Student: How can an antibody cover exposed hydrophobic side chains while satisfying the charges beside them? That is the problem at this site on a bacterial DUF2442 domain-containing protein.

The target is: MNPRVKAVTPRDDYKLEITFTNGEVGLFDCSDLLSFGVFKEFQDIDYFKQARVENGTVVWPHEQDICPDTLYEDSQKIASPGHAERGSASDGQKARQRR

The starting antibody Fv is: VH: QITLKESGPTLVKPTQTLTLTCTFSGFSLSTSVSLNSWIRQPPGKALEWLASIHSRNIKLYNPSLKSRLTVTKDTSKNQVVLTMTNMDPVDTATYYCARMDPDGKEYWGQGTLVTVSS VL: DIQMTQSPSSLSTSVGDRVTITCRASQDVRFILAWYQQKPGKAPKLLIYDASKLQSGVASRFSGSGSGTDFTFTISSLQPEDVATYFCQQEFAVPYTFGQGTKLEIK

Here is the predicted structure of the unmutated complex.
Amino acid sequence: MNPRVKAVTPRDDYKLEITFTNGEVGLFDCSDLLSFGVFKEFQDIDYFKQARVENGTVVWPHEQDICPDTLYEDSQKIASPGHAERGSASDGQKARQRR
Amino acid sequence: QITLKESGPTLVKPTQTLTLTCTFSGFSLSTSVSLNSWIRQPPGKALEWLASIHSRNIKLYNPSLKSRLTVTKDTSKNQVVLTMTNMDPVDTATYYCARMDPDGKEYWGQGTLVTVSS
Amino acid sequence: DIQMTQSPSSLSTSVGDRVTITCRASQDVRFILAWYQQKPGKAPKLLIYDASKLQSGVASRFSGSGSGTDFTFTISSLQPEDVATYFCQQEFAVPYTFGQGTKLEIK
């Protein structure tokens, strides 16, 4: 059984940074979707960045969603439970950048 | 010269499962970005979209038929496959496969008529 | 589901005439609207995508316009080979839906 989505951070380059329920972090590239049907709306980057987690998957306001199995299987894994957030500095990063 | 060809049974009895295969020539499913769709047309009626599968394995289904449909791809055989369960005479139609490229080019198979009758 | 309503349902006109077909969506579909041509016994052929973009290899006498809910397809000068049924389709929302078609004939 593949893990579900716990958190998502959409990026300016049409990638989704996804934290899964098992602690793994994956990077899912949406750039190949932009030419097709319901996903054409993602061409507006401000709309794309409205991605959110709902019921263990990633959804957008106009009901686009991506199956969590696809998100897990096709993402590039960049962290695992044993590799816990070593590179994560988001809260500390903002304070340092003001300097 | 991209071509698509639908194959499968042309006569199916009610309650049986239909399996249709779309075979691509002139391009590779494993190396190309595309959206591949199944569309049907009952005789003399409008087109009805059934399902699509993206090269990133994202699948979309017509909600009214979702419980009966499965779309998959087999990149080693260069094929997209549609399975539709519990066939009924109202499902009699010409079934088409189609492919859309990122640049908007679109390719259709010739279609295959599937008749559902006892 | 988003319903696509075409007008007229059939049209008979002369070679060289300007032809106009309209398509109305029951909800906003932005620009994500296509026009297809279908001849008897043949698969549909995409002519216009994204409301106004001409598909590669399609004659320049075909054009499309509109956005939101109201769309127009135009043939600037009807040719004999344009006898067919024409359909609009939205791909903005699932299920993707087609109009019922407009049958075009030469009188």

Tutor: It calls for nonpolar packing with well-placed polar partners. Every structure and change in binding we discuss is a prediction, not a measurement. Numbering runs sequentially along each chain, not by an antibody scheme.

Student: The first trial is heavy-chain S34G. True or false: it binds less well than the start.

Tutor: False; it is predicted to bind better and becomes the current lead. Both serine and glycine only graze target Phe36. Elsewhere, heavy-chain Asn57 gains hydrogen bonds to target Thr70 and Asp74, and heavy-chain Leu60 settles against target Phe39. Glycine may let the neighbouring loop sit closer.

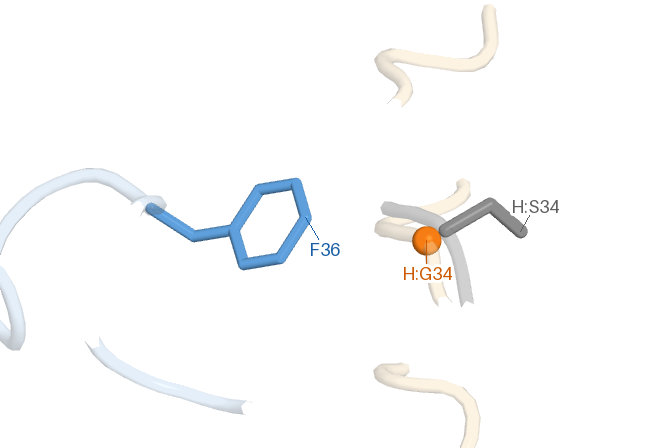
Heavy-chain S34G near target Phe36, with the old side chain gray, the new one orange and target residues blue. Dashes in these pictures mark polar contacts in a single prediction; some don't hold up in repeat predictions, and the text doesn't count them.

Student: How does heavy-chain P102K rank against the current lead?

Tutor: They look equivalent in the predictions, so proline stays. It rests on target Phe36 and makes a backbone hydrogen bond to target Ser35, whereas lysine skims both. The contacts don't explain why that costs so little.

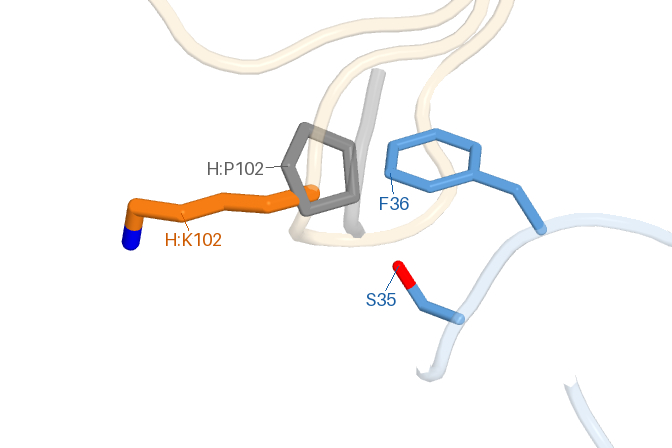
Heavy-chain P102K beside target Ser35 and Phe36.

Student: Does heavy-chain L60I hurt binding?

Tutor: Yes, predicted binding falls sharply. Leucine lies against target Phe39, but isoleucine hardly reaches it or target Val38. Heavy-chain Arg56 and Asn57 also lose hydrogen bonds. Branching nearer the backbone probably unsettles this loop.

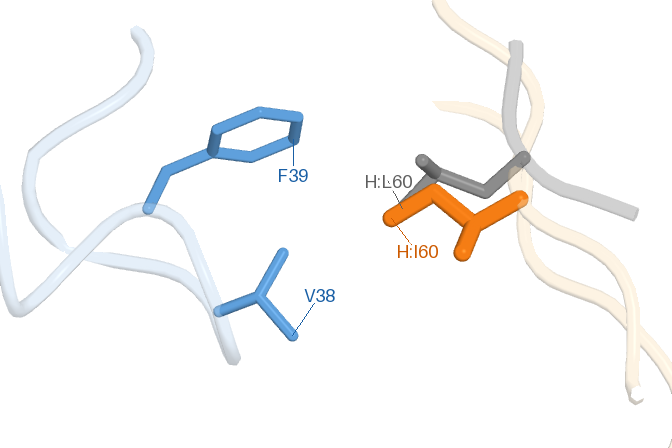
Heavy-chain L60I beside target Val38 and Phe39.

Student: Is heavy-chain R56H bad news?

Tutor: Yes, modelled binding suffers. Arginine leans on target Phe28 and hydrogen-bonds to the backbone of target Asp29 and Asp74. Histidine keeps the packing and bonds to Asp74, but the pose shifts and heavy-chain Asn57 loses its hydrogen bonds. A rigid ring may fit awkwardly here.

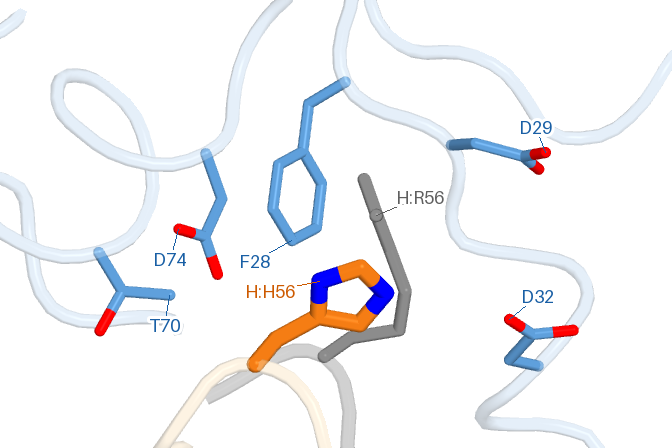
Heavy-chain R56H among target Phe28, Asp29, Asp32, Thr70 and Asp74.

Student: Could you tell me whether heavy-chain D101R with light-chain D50S is likely to hurt?

Tutor: Yes, the pair is expected to hurt greatly. Light-chain Asp50 forms a salt bridge with target Lys40, which neutral serine cannot replace. Heavy-chain position 101 only brushes target Phe36 either way. The lost bridge is a plausible cause, but this trial cannot separate the mutations.

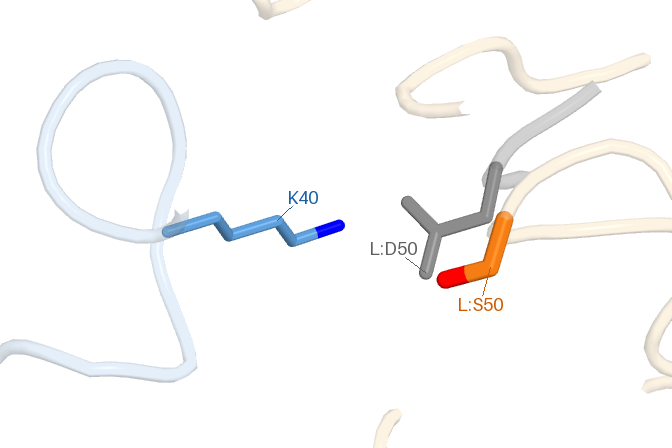
Light-chain D50S beside target Lys40.

Student: Following heavy-chain V33A, how does the binder compare with the current lead?

Tutor: It is predicted to bind far worse. Valine covers target Asp32 and Phe36, while the smaller alanine just grazes Asp32. Light-chain Phe92 picks up target His62, but heavy-chain Asn57 and Leu60 lose their contacts, suggesting that valine also helps seat the neighbouring loop.

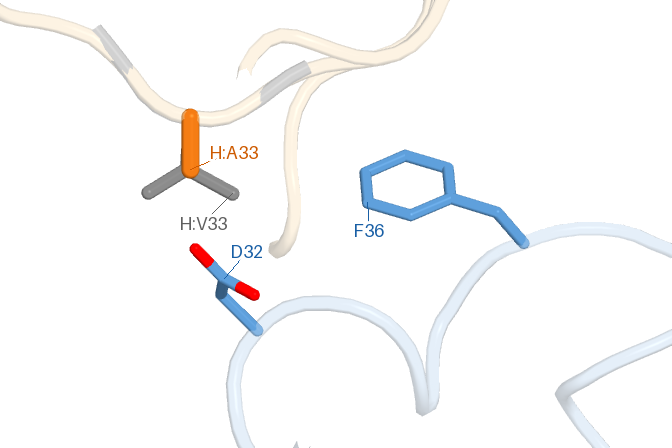
Heavy-chain V33A beside target Asp32 and Phe36.

Student: True or false: heavy-chain R56F weakens binding.

Tutor: True, and the predicted loss is large. Phenylalanine lies against target Asp32 instead of Phe28, and its ring cannot donate arginine's hydrogen bonds to the target backbone. Heavy-chain Asn57 also loses its bond to target Asp74. A bulky nonpolar ring seems ill suited to this acidic edge.

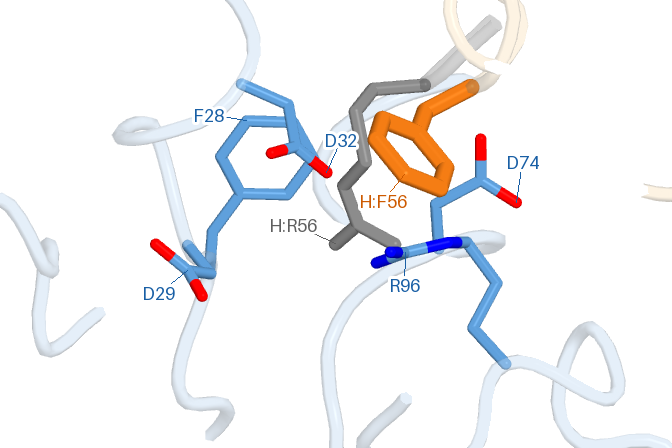
Heavy-chain R56F among target Phe28, Asp29, Asp32, Asp74 and Arg96.

Student: Which binds more strongly, light-chain D50A or the current lead?

Tutor: The current lead, by a wide computed margin. Alanine removes the charge that pairs with target Lys40, which supports the salt bridge being important. The variant cannot be placed reliably on the target, so its contacts are unknown.

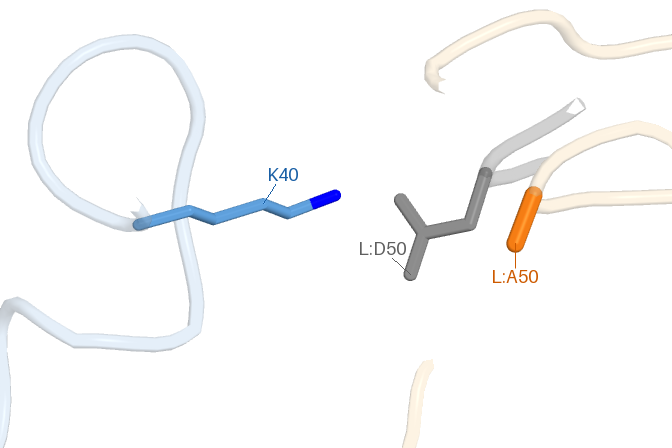
Light-chain D50A with target Lys40.

Student: Does light-chain E91W hurt binding?

Tutor: Yes, severely, according to the prediction. Glutamate's backbone hydrogen-bonds to the backbone of target Val38, whereas tryptophan scarcely meets target Gly37 and Val38. Heavy-chain Arg56 trades its hydrogen bond to target Asp74 for a salt bridge, and heavy-chain Asn57 loses its bonds. The ring may disturb the backbone pairing.

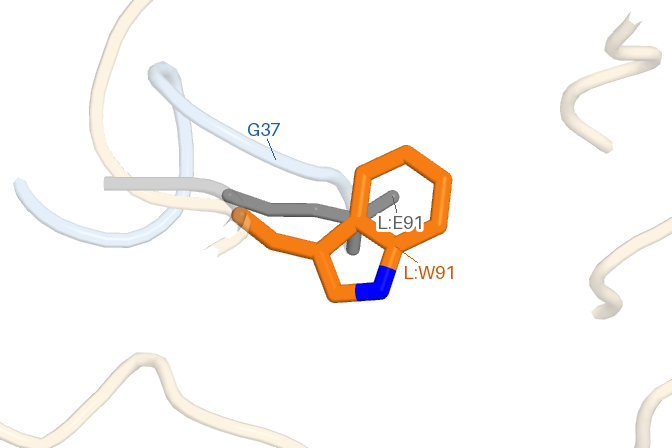
Light-chain E91W beside target Gly37.

Student: Is heavy-chain H54G bad news?

Tutor: Yes, predicted binding suffers badly. Histidine hydrogen-bonds to the backbone of target Asp32 and nestles against that residue and target Leu33 and Phe36. Glycine has no side chain for either job, and no trustworthy bound arrangement emerges.

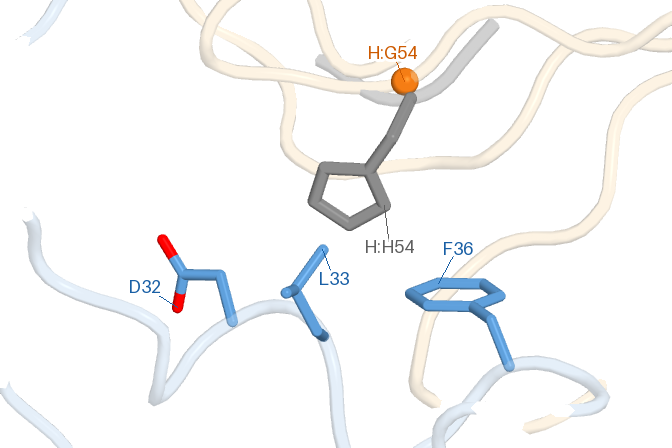
Heavy-chain H54G, laid onto the earlier design's pose, with target Asp32, Leu33 and Phe36.

Student: Is light-chain E91H likely to hurt the interaction?

Tutor: Yes, a large loss is expected. Histidine presses on target Gly37, but the backbone bond to target Val38 disappears. Heavy-chain Arg56 again gains a salt bridge to target Asp74 while hydrogen bonds to that residue are lost. Both rings suggest that a side chain can matter even when the backbone makes the contact.

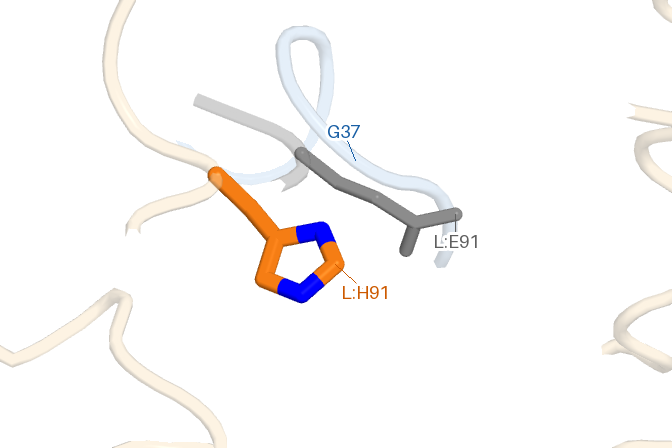
Light-chain E91H beside target Gly37.

Student: Following heavy-chain M100F, how does the binder compare?

Tutor: Its modelled binding is worse. Both side chains sit against target Phe36, so the contacts offer no explanation. Flexible methionine may simply mould to that ring better.

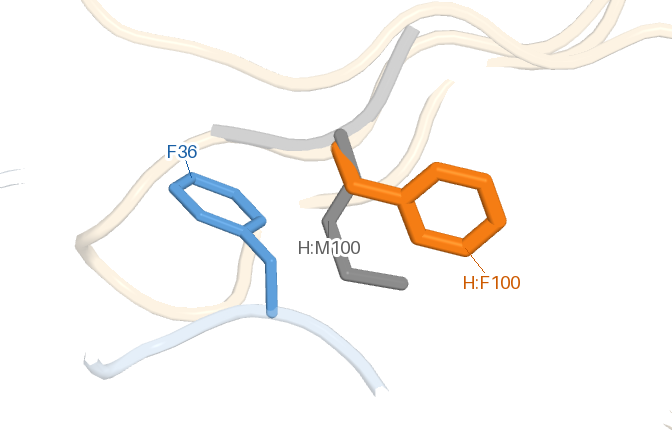
Heavy-chain M100F beside target Phe36.

Student: True or false: light-chain V94L binds less well than the current lead.

Tutor: False; predicted binding improves, and it joins heavy-chain S34G in the current lead. Valine hardly reaches target Val38, while the longer leucine packs against it, as heavy-chain Leu60 now does too. The extra carbon probably helps bury this nonpolar side chain.

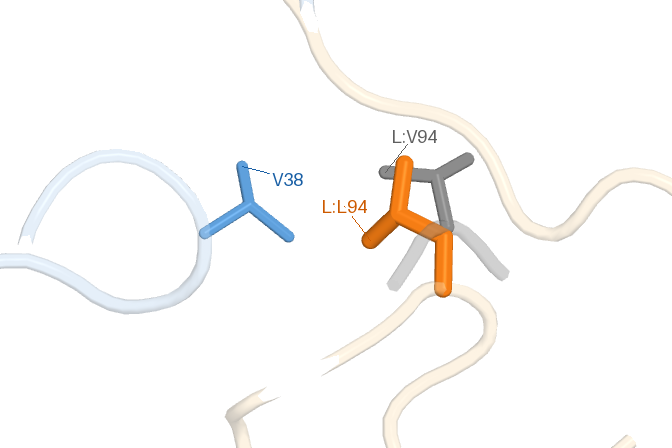
Light-chain V94L beside target Val38.

Student: How does heavy-chain L35M rank against that lead?

Tutor: The variant is predicted to be stronger and is carried forward. Leucine contacts target Phe36, whereas methionine spans both target Phe36 and Phe39. Its longer, unbranched chain seems suited to the space between the rings.

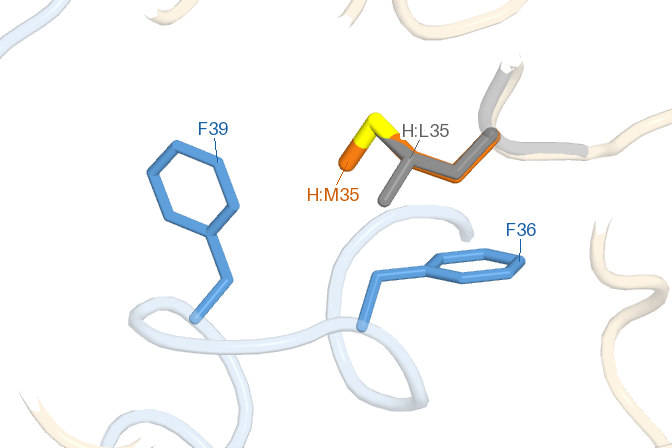
Heavy-chain L35M beside target Phe36 and Phe39.

Student: Does heavy-chain G34K with light-chain D50I hurt?

Tutor: Yes, computed binding drops steeply. The new lysine, like glycine, only skims target Phe36, and isoleucine forfeits the salt bridge to target Lys40. Heavy-chain Met35 and Leu60 lose their packing on target Phe39 and Val38, respectively. New contacts, including a bridge from heavy-chain Arg56 to target Asp32, apparently don't compensate. Either mutation could contribute.

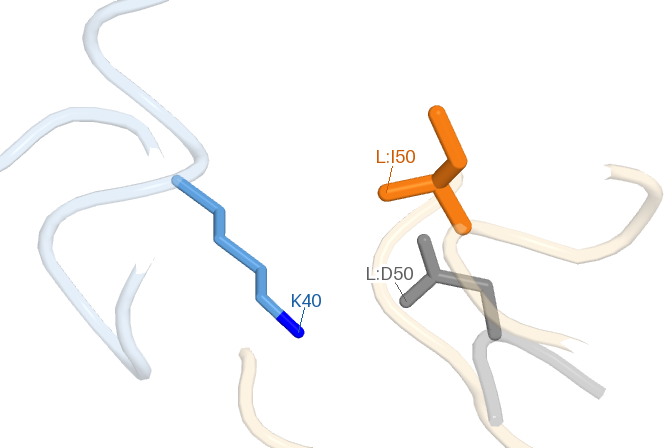
Light-chain D50I beside target Lys40.

Student: Is heavy-chain G104Y bad news?

Tutor: No, the prediction is neutral, so glycine stays. It has no lasting target contact, while tyrosine reaches target Lys40. An added contact need not bring a gain.

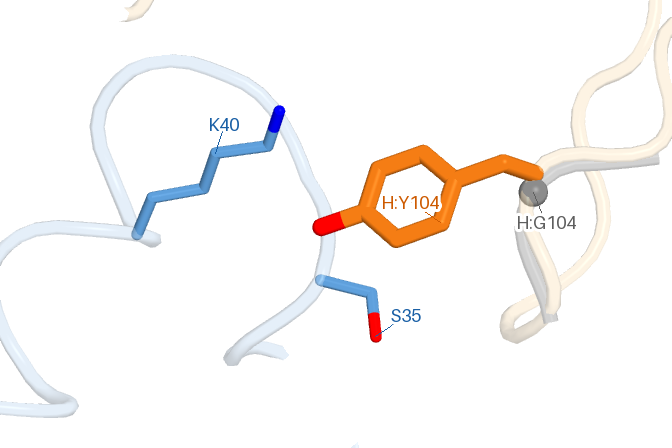
Heavy-chain G104Y beside target Ser35 and Lys40.

Student: Would heavy-chain P102I with light-chain A93M be likely to hurt?

Tutor: No, binding is expected to stay about the same, and neither is kept. Isoleucine retains proline's packing on target Phe36 but loses the bond to target Ser35. Methionine, like alanine, merely brushes target Val38, and light-chain Glu91 gains contact with target Gly37. Small effects may cancel.

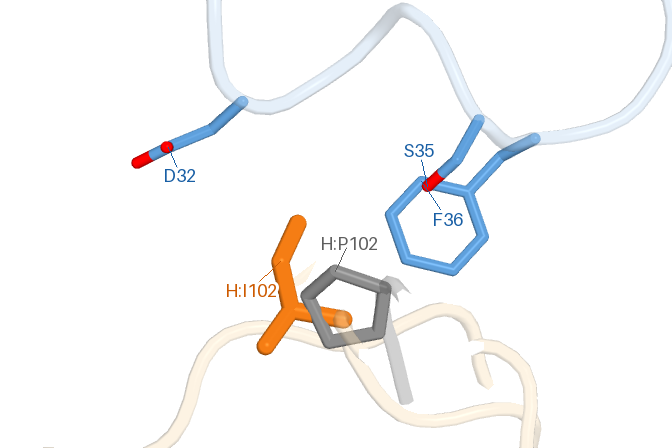
Heavy-chain P102I beside target Asp32, Ser35 and Phe36.

Student: Following heavy-chain R56S with light-chain L33F, how does the binder compare?

Tutor: It is predicted to bind better, and both are kept. Serine gives up arginine's packing and hydrogen bonds, only lightly touching target Phe28, Leu33, Thr70 and Asp74. Light-chain position 33 has no stable target contact before or after. The contacts don't explain the gain, and neither mutation can take sole credit.

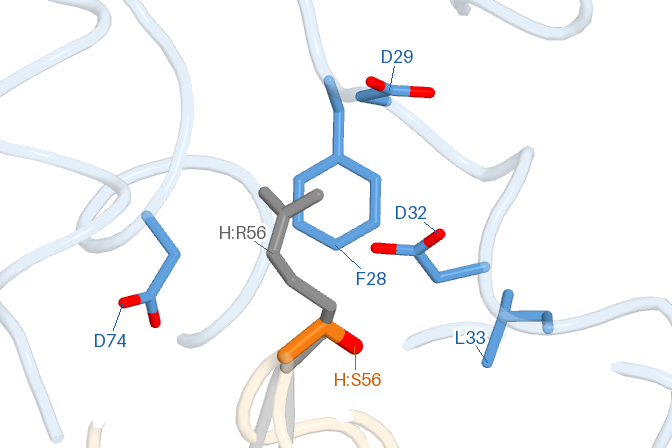
Heavy-chain R56S among target Phe28, Asp29, Asp32, Leu33 and Asp74.

Student: Which design is best overall?

Tutor: The one carrying heavy-chain S34G, L35M and R56S with light-chain L33F and V94L. It is predicted to bind far better than the start, with a confidently modelled interface.

Its sequence is: VH: QITLKESGPTLVKPTQTLTLTCTFSGFSLSTSVGMNSWIRQPPGKALEWLASIHSSNIKLYNPSLKSRLTVTKDTSKNQVVLTMTNMDPVDTATYYCARMDPDGKEYWGQGTLVTVSS VL: DIQMTQSPSSLSTSVGDRVTITCRASQDVRFIFAWYQQKPGKAPKLLIYDASKLQSGVASRFSGSGSGTDFTFTISSLQPEDVATYFCQQEFALPYTFGQGTKLEIK

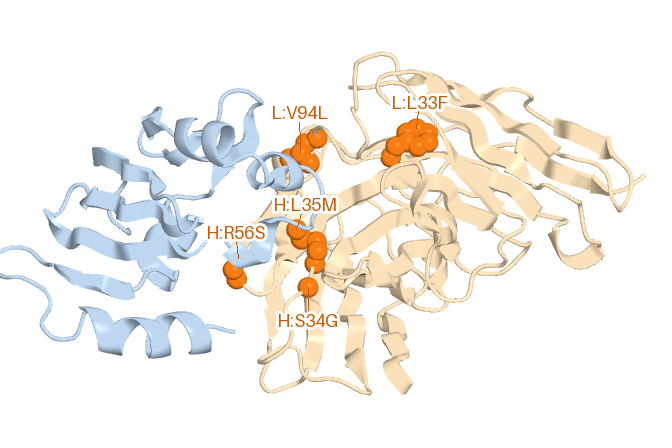
The final complex, with the target pale blue, the binder pale orange and side chains that differ from the start as orange spheres.

Student: So what does this target want from a binder?

Tutor: The predictions favor closely fitted aliphatic side chains around target Phe36, Val38 and Phe39: heavy-chain Met35, Leu60 and Met100, and light-chain Leu94. Heavy-chain Ile58 extends that cover to target Phe28, Leu33 and Ile66. Heavy-chain Val33 and His54 hold target Asp32, and glycine is preferred to serine at heavy-chain position 34.

They also favor complementary charges, with light-chain Asp50 facing target Lys40 and the unvaried light-chain Arg30 facing target Glu41. Light-chain Glu91 and Tyr96 supply hydrogen bonds to the backbone of target Val38.

Heavy-chain positions 102 and 104 tolerate the changes tried. The predictions argue against rings at heavy-chain 56 and 100 or light-chain 91, isoleucine at heavy-chain 60, trimming heavy-chain Val33 or His54, and removing the charge of light-chain Asp50.